# Recognition of an archaeal DNA repair methyltransferase by a helical minibinder

The target is an archaeal methylated-DNA–protein-cysteine methyltransferase, or possibly one domain of it. Its binding site combines a helical surface, where alanines lie among arginines, with loops containing glycines and further basic residues.

Target sequence: MISLKEKINSSLKSLPKGKLTTYKSLAKKFDSHPRAVARILATNRDKSVPCYKVIRSDGKLGGYNKLLGKSKEQLIKEDRTS

Starting binder, 93 residues: NNLGLKSELSEKDMEDFVDFVFDEFDKAMEKNPVKKMSDFEKIEARVAKNAFRYMKRLIREKKYSSSVQADLENALGAVSQYVEDEVADRLNQ

Folding the sequences together gives this model.
């Protein structure tokens, strides 16, 4: 059985270097709801899953994430360099 | 005396925290309909205050190491980002 959580985690791990996605895009891909996706990503404890690659639909990292967005921005930059 | 403190947040405790944050947003936005982003910013600040209070209580009561707070803060940020994205999308309709 492949759960929605496993499908989302696998999809994020397989994203090409420098590519980002959104809650809506992931939800559409797996015929789910963005809120369900958000809950799964928010509860994720597996640091090998690049949850930082999920950004706002308008391309912004998120207002509340300025404290975490600085770290998130750093992780995105590190993913792009190579 | 930090001997015996748990360094890893349990799945259940993380899920309970995330569900608390979602519920806080749901209740606040039901009582205070958002018509512009400044309305949402006030709600976000209130939810964050309550979430930090929850984090401190959880860490103390369950004997977690203070390092667990970073994981809880990341989760709060993830929920807040999702809610902000949904609010921004709705306001642009």
């Amino acid at each position: 059985m492949i759960s929605l959580k496993e499908k989302i985690n696998s999809s994020l791990k397989s994203l090409p270097k420098g590519k980002l996605t959104t809650y809506k895009s992931l939800a559409k891909k797996f015929d789910s709801h963005p809120r369900a996706v958000a809950r799964i990503l928010a509860t994720n404890r597996d640091k090998s899953v690049p949850c930082y690659k999920v950004i706002r639909s308008d391309g912004k990292l998120g207002g509340y994430n300025k404290l975490l967005g600085k770290s998130k921005e750093q992780l995105i930059k590190e993913d792009r360099t190579s | 005396n930090n001997l015996g403190l748990k360094s890893e947040l349990s799945e259940k405790d993380m899920e309970d925290f995330v569900d608390f944050v979602f519920d806080e947003f749901d209740k606040a936005m039901e009582k205070n309909p958002v018509k512009k982003m400044s309305d949402f910013e006030k709600i976000e600040a209130r939810v964050a205050k309550n979430a930090f209070r929850y984090m401190k209580r959880l860490i103390r009561e369950k004997k977690y190491s203070s390092s667990v707070q970073a994981d809880l803060e990341n989760a709060l940020g993830a929920v807040s980002q999702y809610v902000e994205d949904e609010v921004a999308d709705r306001l642009n309709q």

Target residues are labelled as such below, and all others belong to the binder. At the start, helix 1 lays V18 and F22 against the helical surface, while D19 and D26 pair with target R39 and R35, respectively. Helix 3 rests Y82 on target Y23, P34, R35 and A38. All structures and binding effects are predicted by computation, and none is measured.

## Trial 1: E73L/E84Y

The prediction is that E73L/E84Y weakens binding relative to the start. On helix 3, E84 forms a salt bridge with target R56 and a hydrogen bond to the backbone of target G63. Tyrosine still hydrogen-bonds to the arginine but loses the charge pairing and the backbone bond, a plausible cost in this pose. Position 73 has little contact either way.

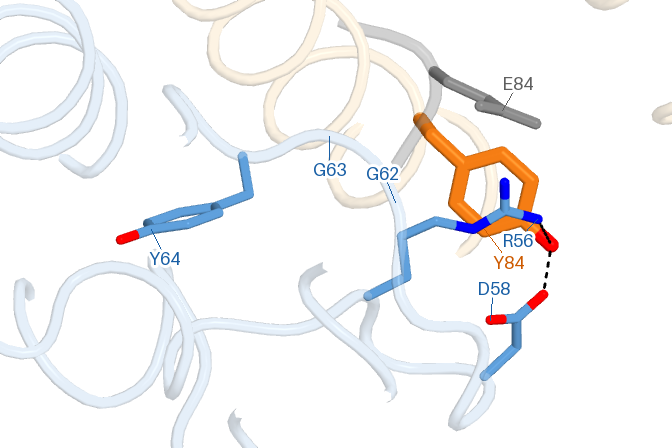
E84Y near target R56, G62 and G63, with the old side chain gray, the new one orange and target residues blue. Only one of the repeated predictions is pictured each time, with dashes for its possible hydrogen bonds; only those that persist from model to model count as bonds in the text.

## Trial 2: E15D/V79H/E84Q

The E15D/V79H/E84Q variant is expected to bind far less strongly. D15 exchanges contact with target T43 for a salt bridge with target R39, and H79 loses valine's faint touch on target A42. Q84 keeps the backbone bond but cannot pair charges with target R56. That loss may contribute, although the contacts hardly explain so large a drop.

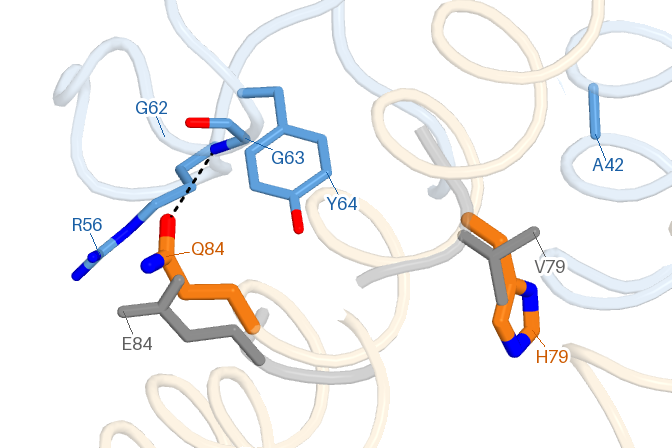
E84Q and V79H with target A42, R56, G62 and G63.

## Trial 3: D26E/A48D/N74K

What D26E/A48D/N74K produces is weaker predicted binding. E26 loses the salt bridge to target R35 despite keeping its charge, K74 contacts target N65 instead of target L68, and D48 on helix 2 makes no stable contact. The binder shifts, and A78 and Q81 release target Y23. The starting design remains the running best.

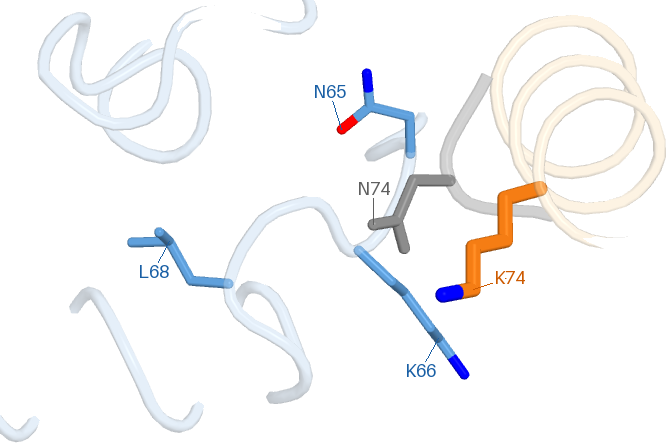
N74K beside target N65, K66 and L68.

## Trial 4: Q69E

The expectation is that Q69E strengthens binding. Neither side chain at this helix 3 position holds a target contact, yet the binder settles differently. E11 now pairs with target K5, V18 meets target R39 and D71 meets target R45, while L9 and A78 lose backbone hydrogen bonds. Added negative charge may suit this basic surface from a distance. The variant becomes the running best.

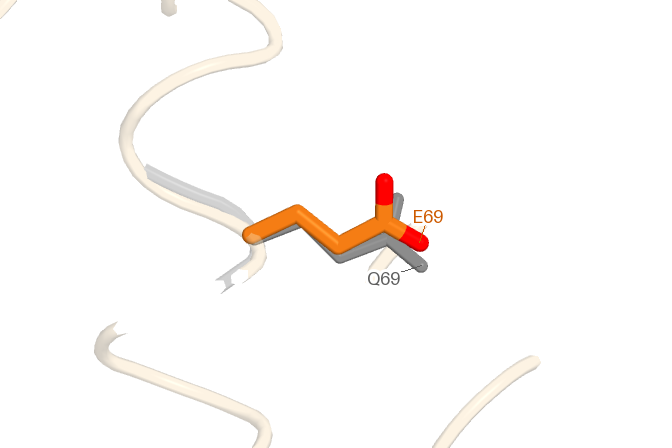
Q69E, with the old binder laid onto the new pose and no target residue near enough to draw.

## Trial 5: N74L

The N74L variant is predicted to bind less strongly. On helix 3, N74 now lies against target N65, whereas leucine only grazes target L68. The binder moves, recovering those backbone bonds but surrendering the contacts just gained by E11, V18 and D71. A small polar amide may help hold the newer pose.

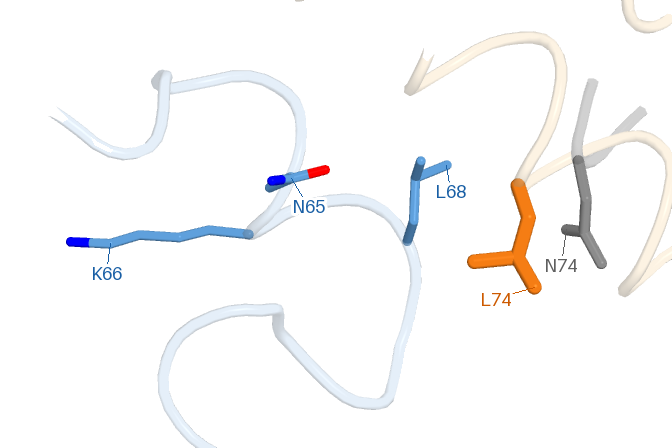
N74L with target N65, K66 and L68.

## Trial 6: A70K/E84A/D89A

What A70K/E84A/D89A produces is tighter modelled binding. Near the end of helix 3, D89 pairs with target R56 but also lies close to the like-charged target D58. Alanine removes both interactions, and relief of repulsion may outweigh the lost attraction. E84 has no lasting contact in the current pose, nor does position 70 before or after. All three mutations are carried forward, their separate effects unresolved.

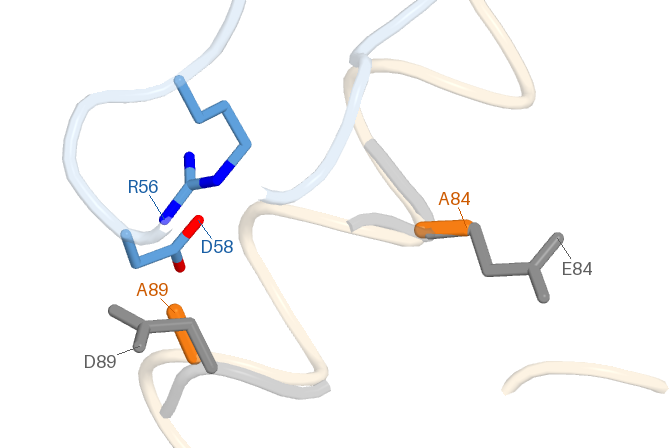
D89A and E84A near target R56 and D58.

## Trial 7: E44H/A88S

The prediction is that E44H/A88S strengthens binding. Position 44 on helix 2 has no stable target contact, and position 88 on helix 3 merely brushes target K60, whichever residues occupy them. The contacts do not explain the gain. Both mutations enter the running best.

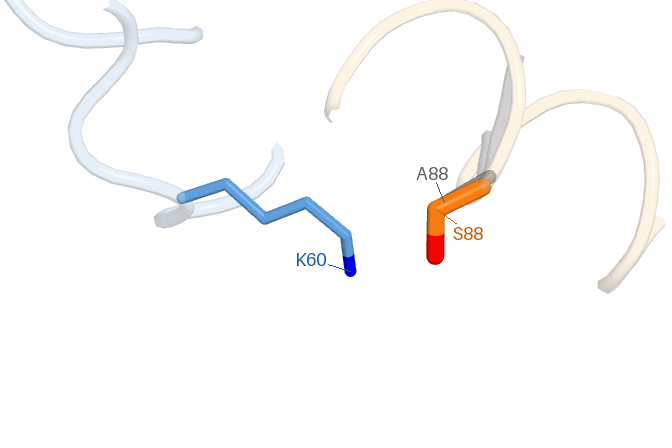
A88S beside target K60.

## Trial 8: A78F

The A78F variant is expected to bind less strongly. A78 on helix 3 nestles against target A42, G63, Y64 and N65. Phenylalanine keeps these neighbours and adds target Y23, A38 and L41. More contact need not mean a better fit: the ring may crowd a space suited to a methyl group.

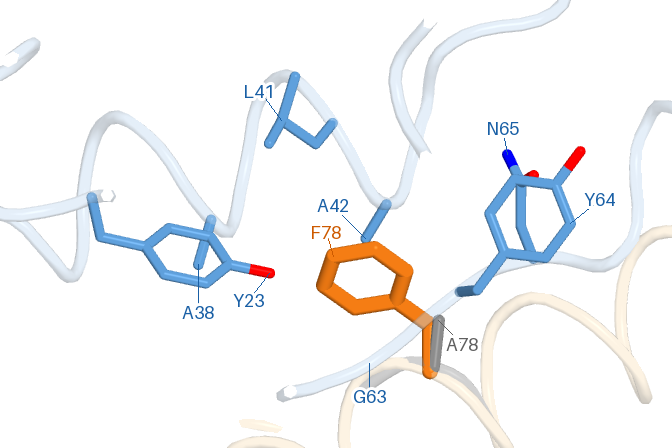
A78F among target Y23, A38, L41, A42 and Y64.

## Trial 9: D71H/A75Y/Y82K

What D71H/A75Y/Y82K produces is much weaker computed binding. The salt bridge from D71 to target R45 disappears, as does the packing of Y82 against target Y23, R35 and A38. The binder adopts a different pose in which none of the new residues holds a contact. Lost charge pairing, bulk at 75 and a lysine facing a basic surface could each contribute.

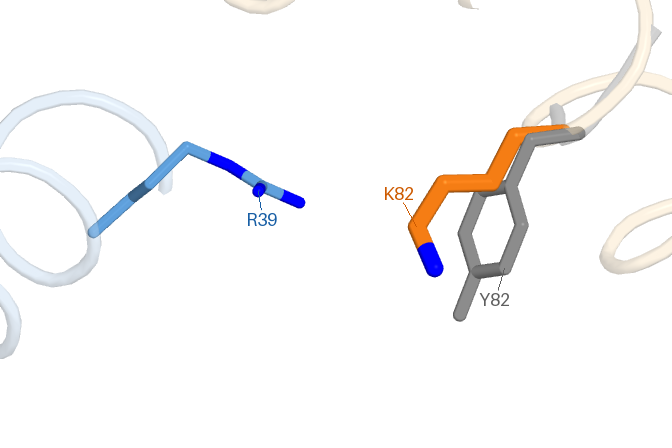
Y82K and target R39, with the old binder laid onto the new pose.

## Trial 10: D19N/E86Y

The expectation is that D19N/E86Y greatly weakens binding. D19 on helix 1 pairs with target R39, and E86 on helix 3 with target R35. Both salt bridges vanish and the binder shifts, leaving N19 just touching target R39 and Y86 grazing target R56. These arginines appear to favor charged partners over merely polar ones, though neither mutation is isolated.

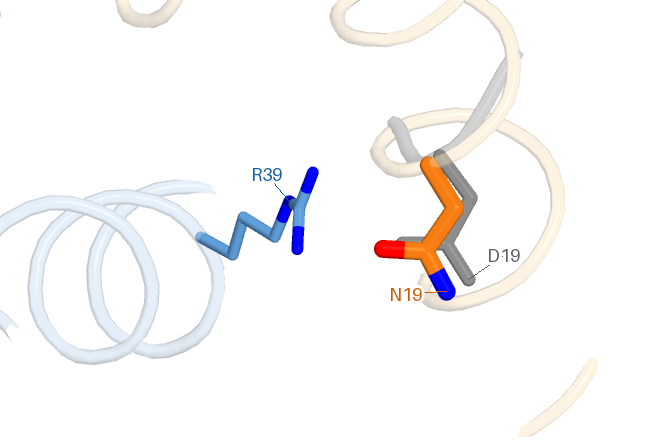
D19N beside target R39.

## Trial 11: F22Q/Y82F

The F22Q/Y82F variant is predicted to bind less strongly. F22 lies against target R35 and R39, whereas Q22 offers only a backbone hydrogen bond to target R35. F82 keeps tyrosine's neighbours and adds target P34, but E86 loses its salt bridge. Arginines pack well against aromatic rings, so removing F22 may be costly, although the missing hydroxyl at 82 could also matter.

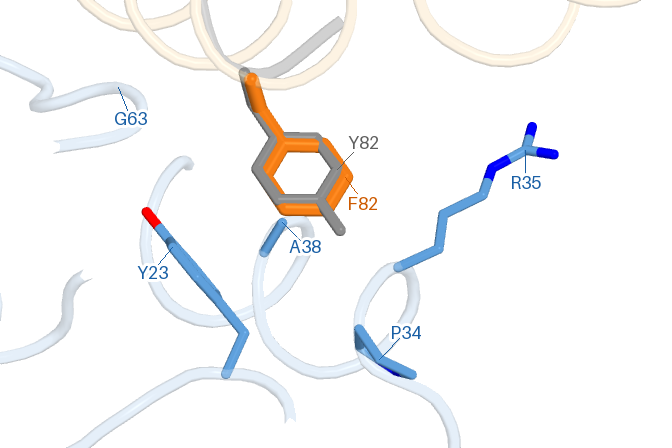
Y82F with target Y23, P34, R35 and A38.

## Trial 12: Q81E/D85G/E86P

What Q81E/D85G/E86P produces is weaker modelled binding. E81 keeps contact with target G63 but releases target G62. G85 forfeits aspartate's packing against target R56 and K60 and its hydrogen bond to the backbone of target G62. P86 touches target R56 in place of the salt bridge to target R35. Glycine and proline may also destabilize helix 3, and a new bond from S88 to target K60 apparently cannot compensate.

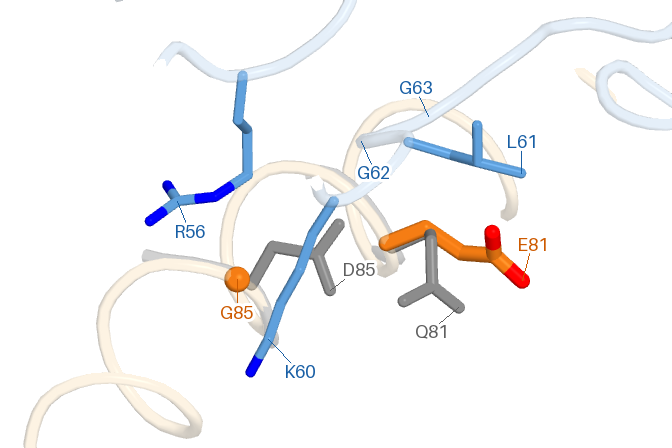
D85G and Q81E along target R56, K60, G62 and G63.

## Trial 13: K36S/F52L/K70A

The prediction is that K36S/F52L/K70A leaves binding about unchanged. These positions lie in a loop, helix 2 and helix 3, respectively, and none engages the target before or after. Reversing A70K without evident cost hints that it contributes little in trial 6. The running best is retained.

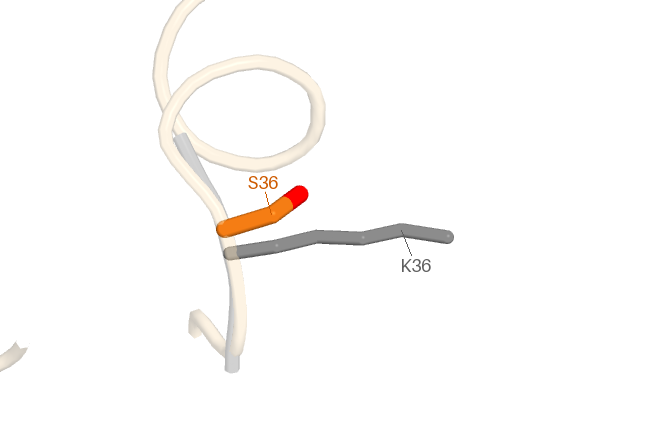
K36S, with no target residue near enough to draw.

## Trial 14: E15T/N74W/Q81N

The E15T/N74W/Q81N variant is expected to bind far less strongly. T15 loses contact with target R39, W74 spreads across target L41, A42, C51, N65 and L67, and N81 hydrogen-bonds to target Y64 and N65. Meanwhile the binder shifts, parting D71 from target R45 and V18 from target R39. The bulky indole may gain its contacts by displacing more useful ones.

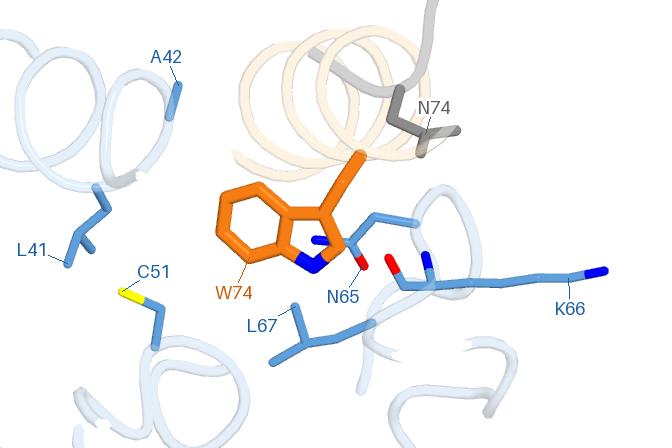
N74W among target L41, A42, C51, N65 and L67.

## Trial 15: E15D/F22N/Y82L

What E15D/F22N/Y82L produces is much weaker predicted binding. The variant cannot be placed reliably, so its contacts are unknown. It shortens E15, which touches target R39 and T43, and removes both rings beside target R35. Losing broad packing surfaces from both helices is a plausible cause.

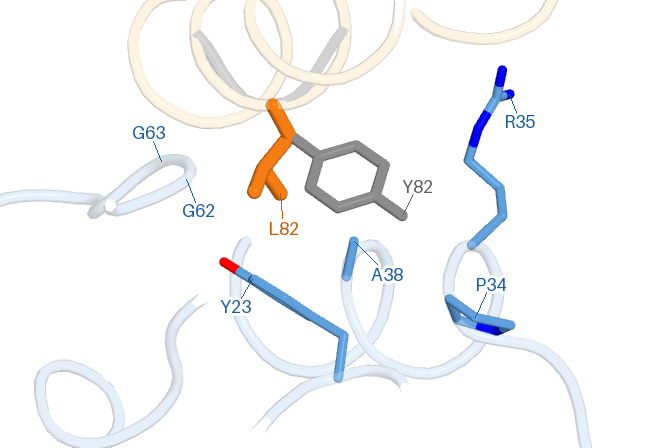
Y82L with target Y23, P34, R35 and A38, the variant laid onto the earlier design's pose.

## Trial 16: V18D/A75Q

The expectation is that V18D/A75Q sharply weakens binding. Again no dependable pose emerges. V18 ordinarily fits against target R39, A42 and T43, where aspartate would probably pay to shed its water. A75 lightly touches target A42 and N65, and glutamine may lack room there.

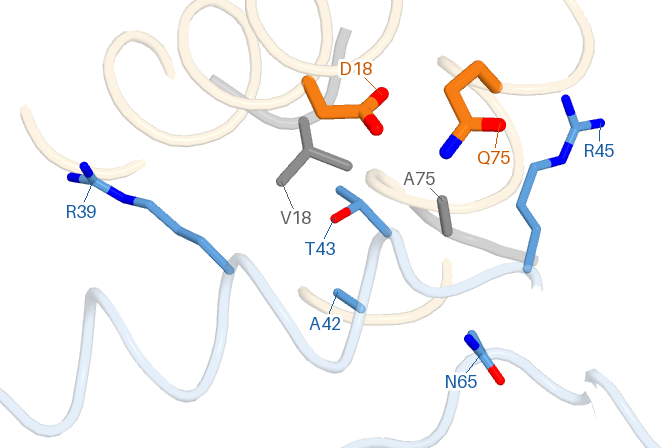
V18D and A75Q with target R39, A42, T43 and N65.

## Trial 17: D71Y/N74H/Y82E

The D71Y/N74H/Y82E variant is predicted to bind less strongly. Y71 still touches target R45 but cannot form the salt bridge. H74 leaves target N65 and bonds to the backbone of target L41, while E82 keeps tyrosine's neighbours without its ring. As the binder shifts, E15 releases target T43 and V18 releases target A42, so the cost may extend to helix 1.

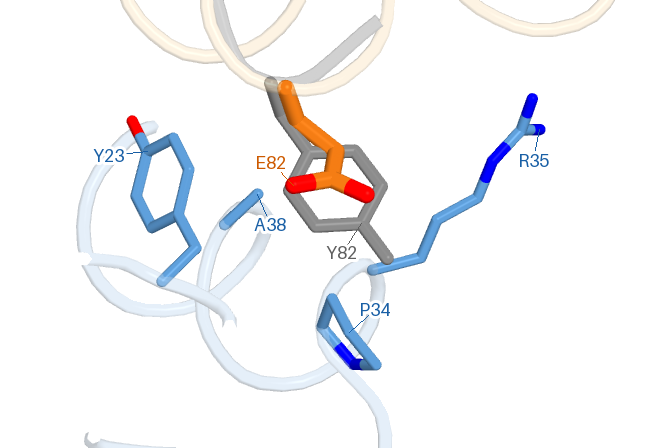
Y82E with target Y23, P34, R35 and A38, the old binder laid onto the new pose.

## Trial 18: D85E

What D85E produces is essentially unaltered computed binding. Glutamate preserves the packing against target R56 and K60 and the hydrogen bond to the backbone of target G62, although A78 loses touch with target A42. This loop seems to accept either acid. The running best keeps D85.

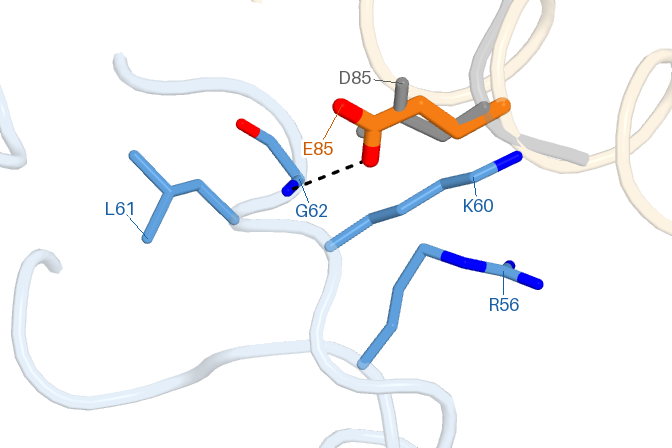
D85E beside target R56, K60, L61 and G62.

## The final design

The overall best comes from trial 7, carries E44H/Q69E/A70K/E84A/A88S/D89A, and is predicted to bind far more strongly than the start, with a confidently modelled interface.

Final sequence: NNLGLKSELSEKDMEDFVDFVFDEFDKAMEKNPVKKMSDFEKIHARVAKNAFRYMKRLIREKKYSSSVEKDLENALGAVSQYVADEVSARLNQ

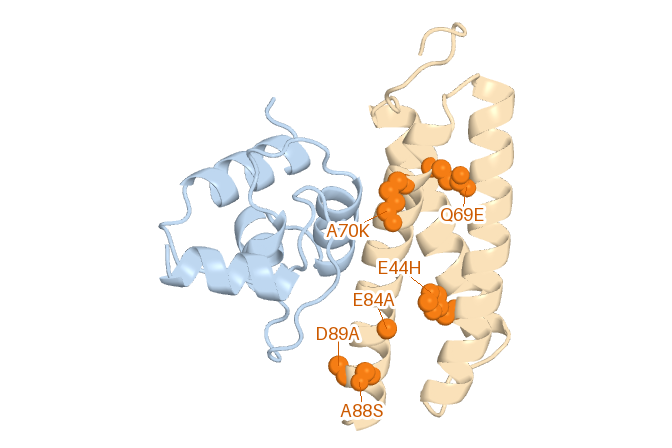
The final complex, with the target pale blue, the binder pale orange and side chains that differ from the start as orange spheres.

## What this target wants

The predictions favor two helices with a snug nonpolar centre and acidic borders. V18 and a small residue at 78 cover the surface around target A42, while aromatic F22 and Y82 flank target R35. Acids meet the surrounding basic residues: E11 pairs with target K5, D19 with target R39, D26 and E86 with target R35, and D71 with target R45. Along the target's loop, the favored arrangement has asparagine at 74, glutamine at 81 and either acid at 85. Among these preferences, only those at 74, 78 and 85 rest on single mutations.

The predicted gains come from the periphery, including glutamate at 69 and possibly the removal of an acid near target D58. The predictions disfavor a bulky ring at 78, replacement of N74, and combinations that neutralize the acids at 19, 71 or 86, strip the central aromatics, put charge at 18, or insert glycine and proline into helix 3.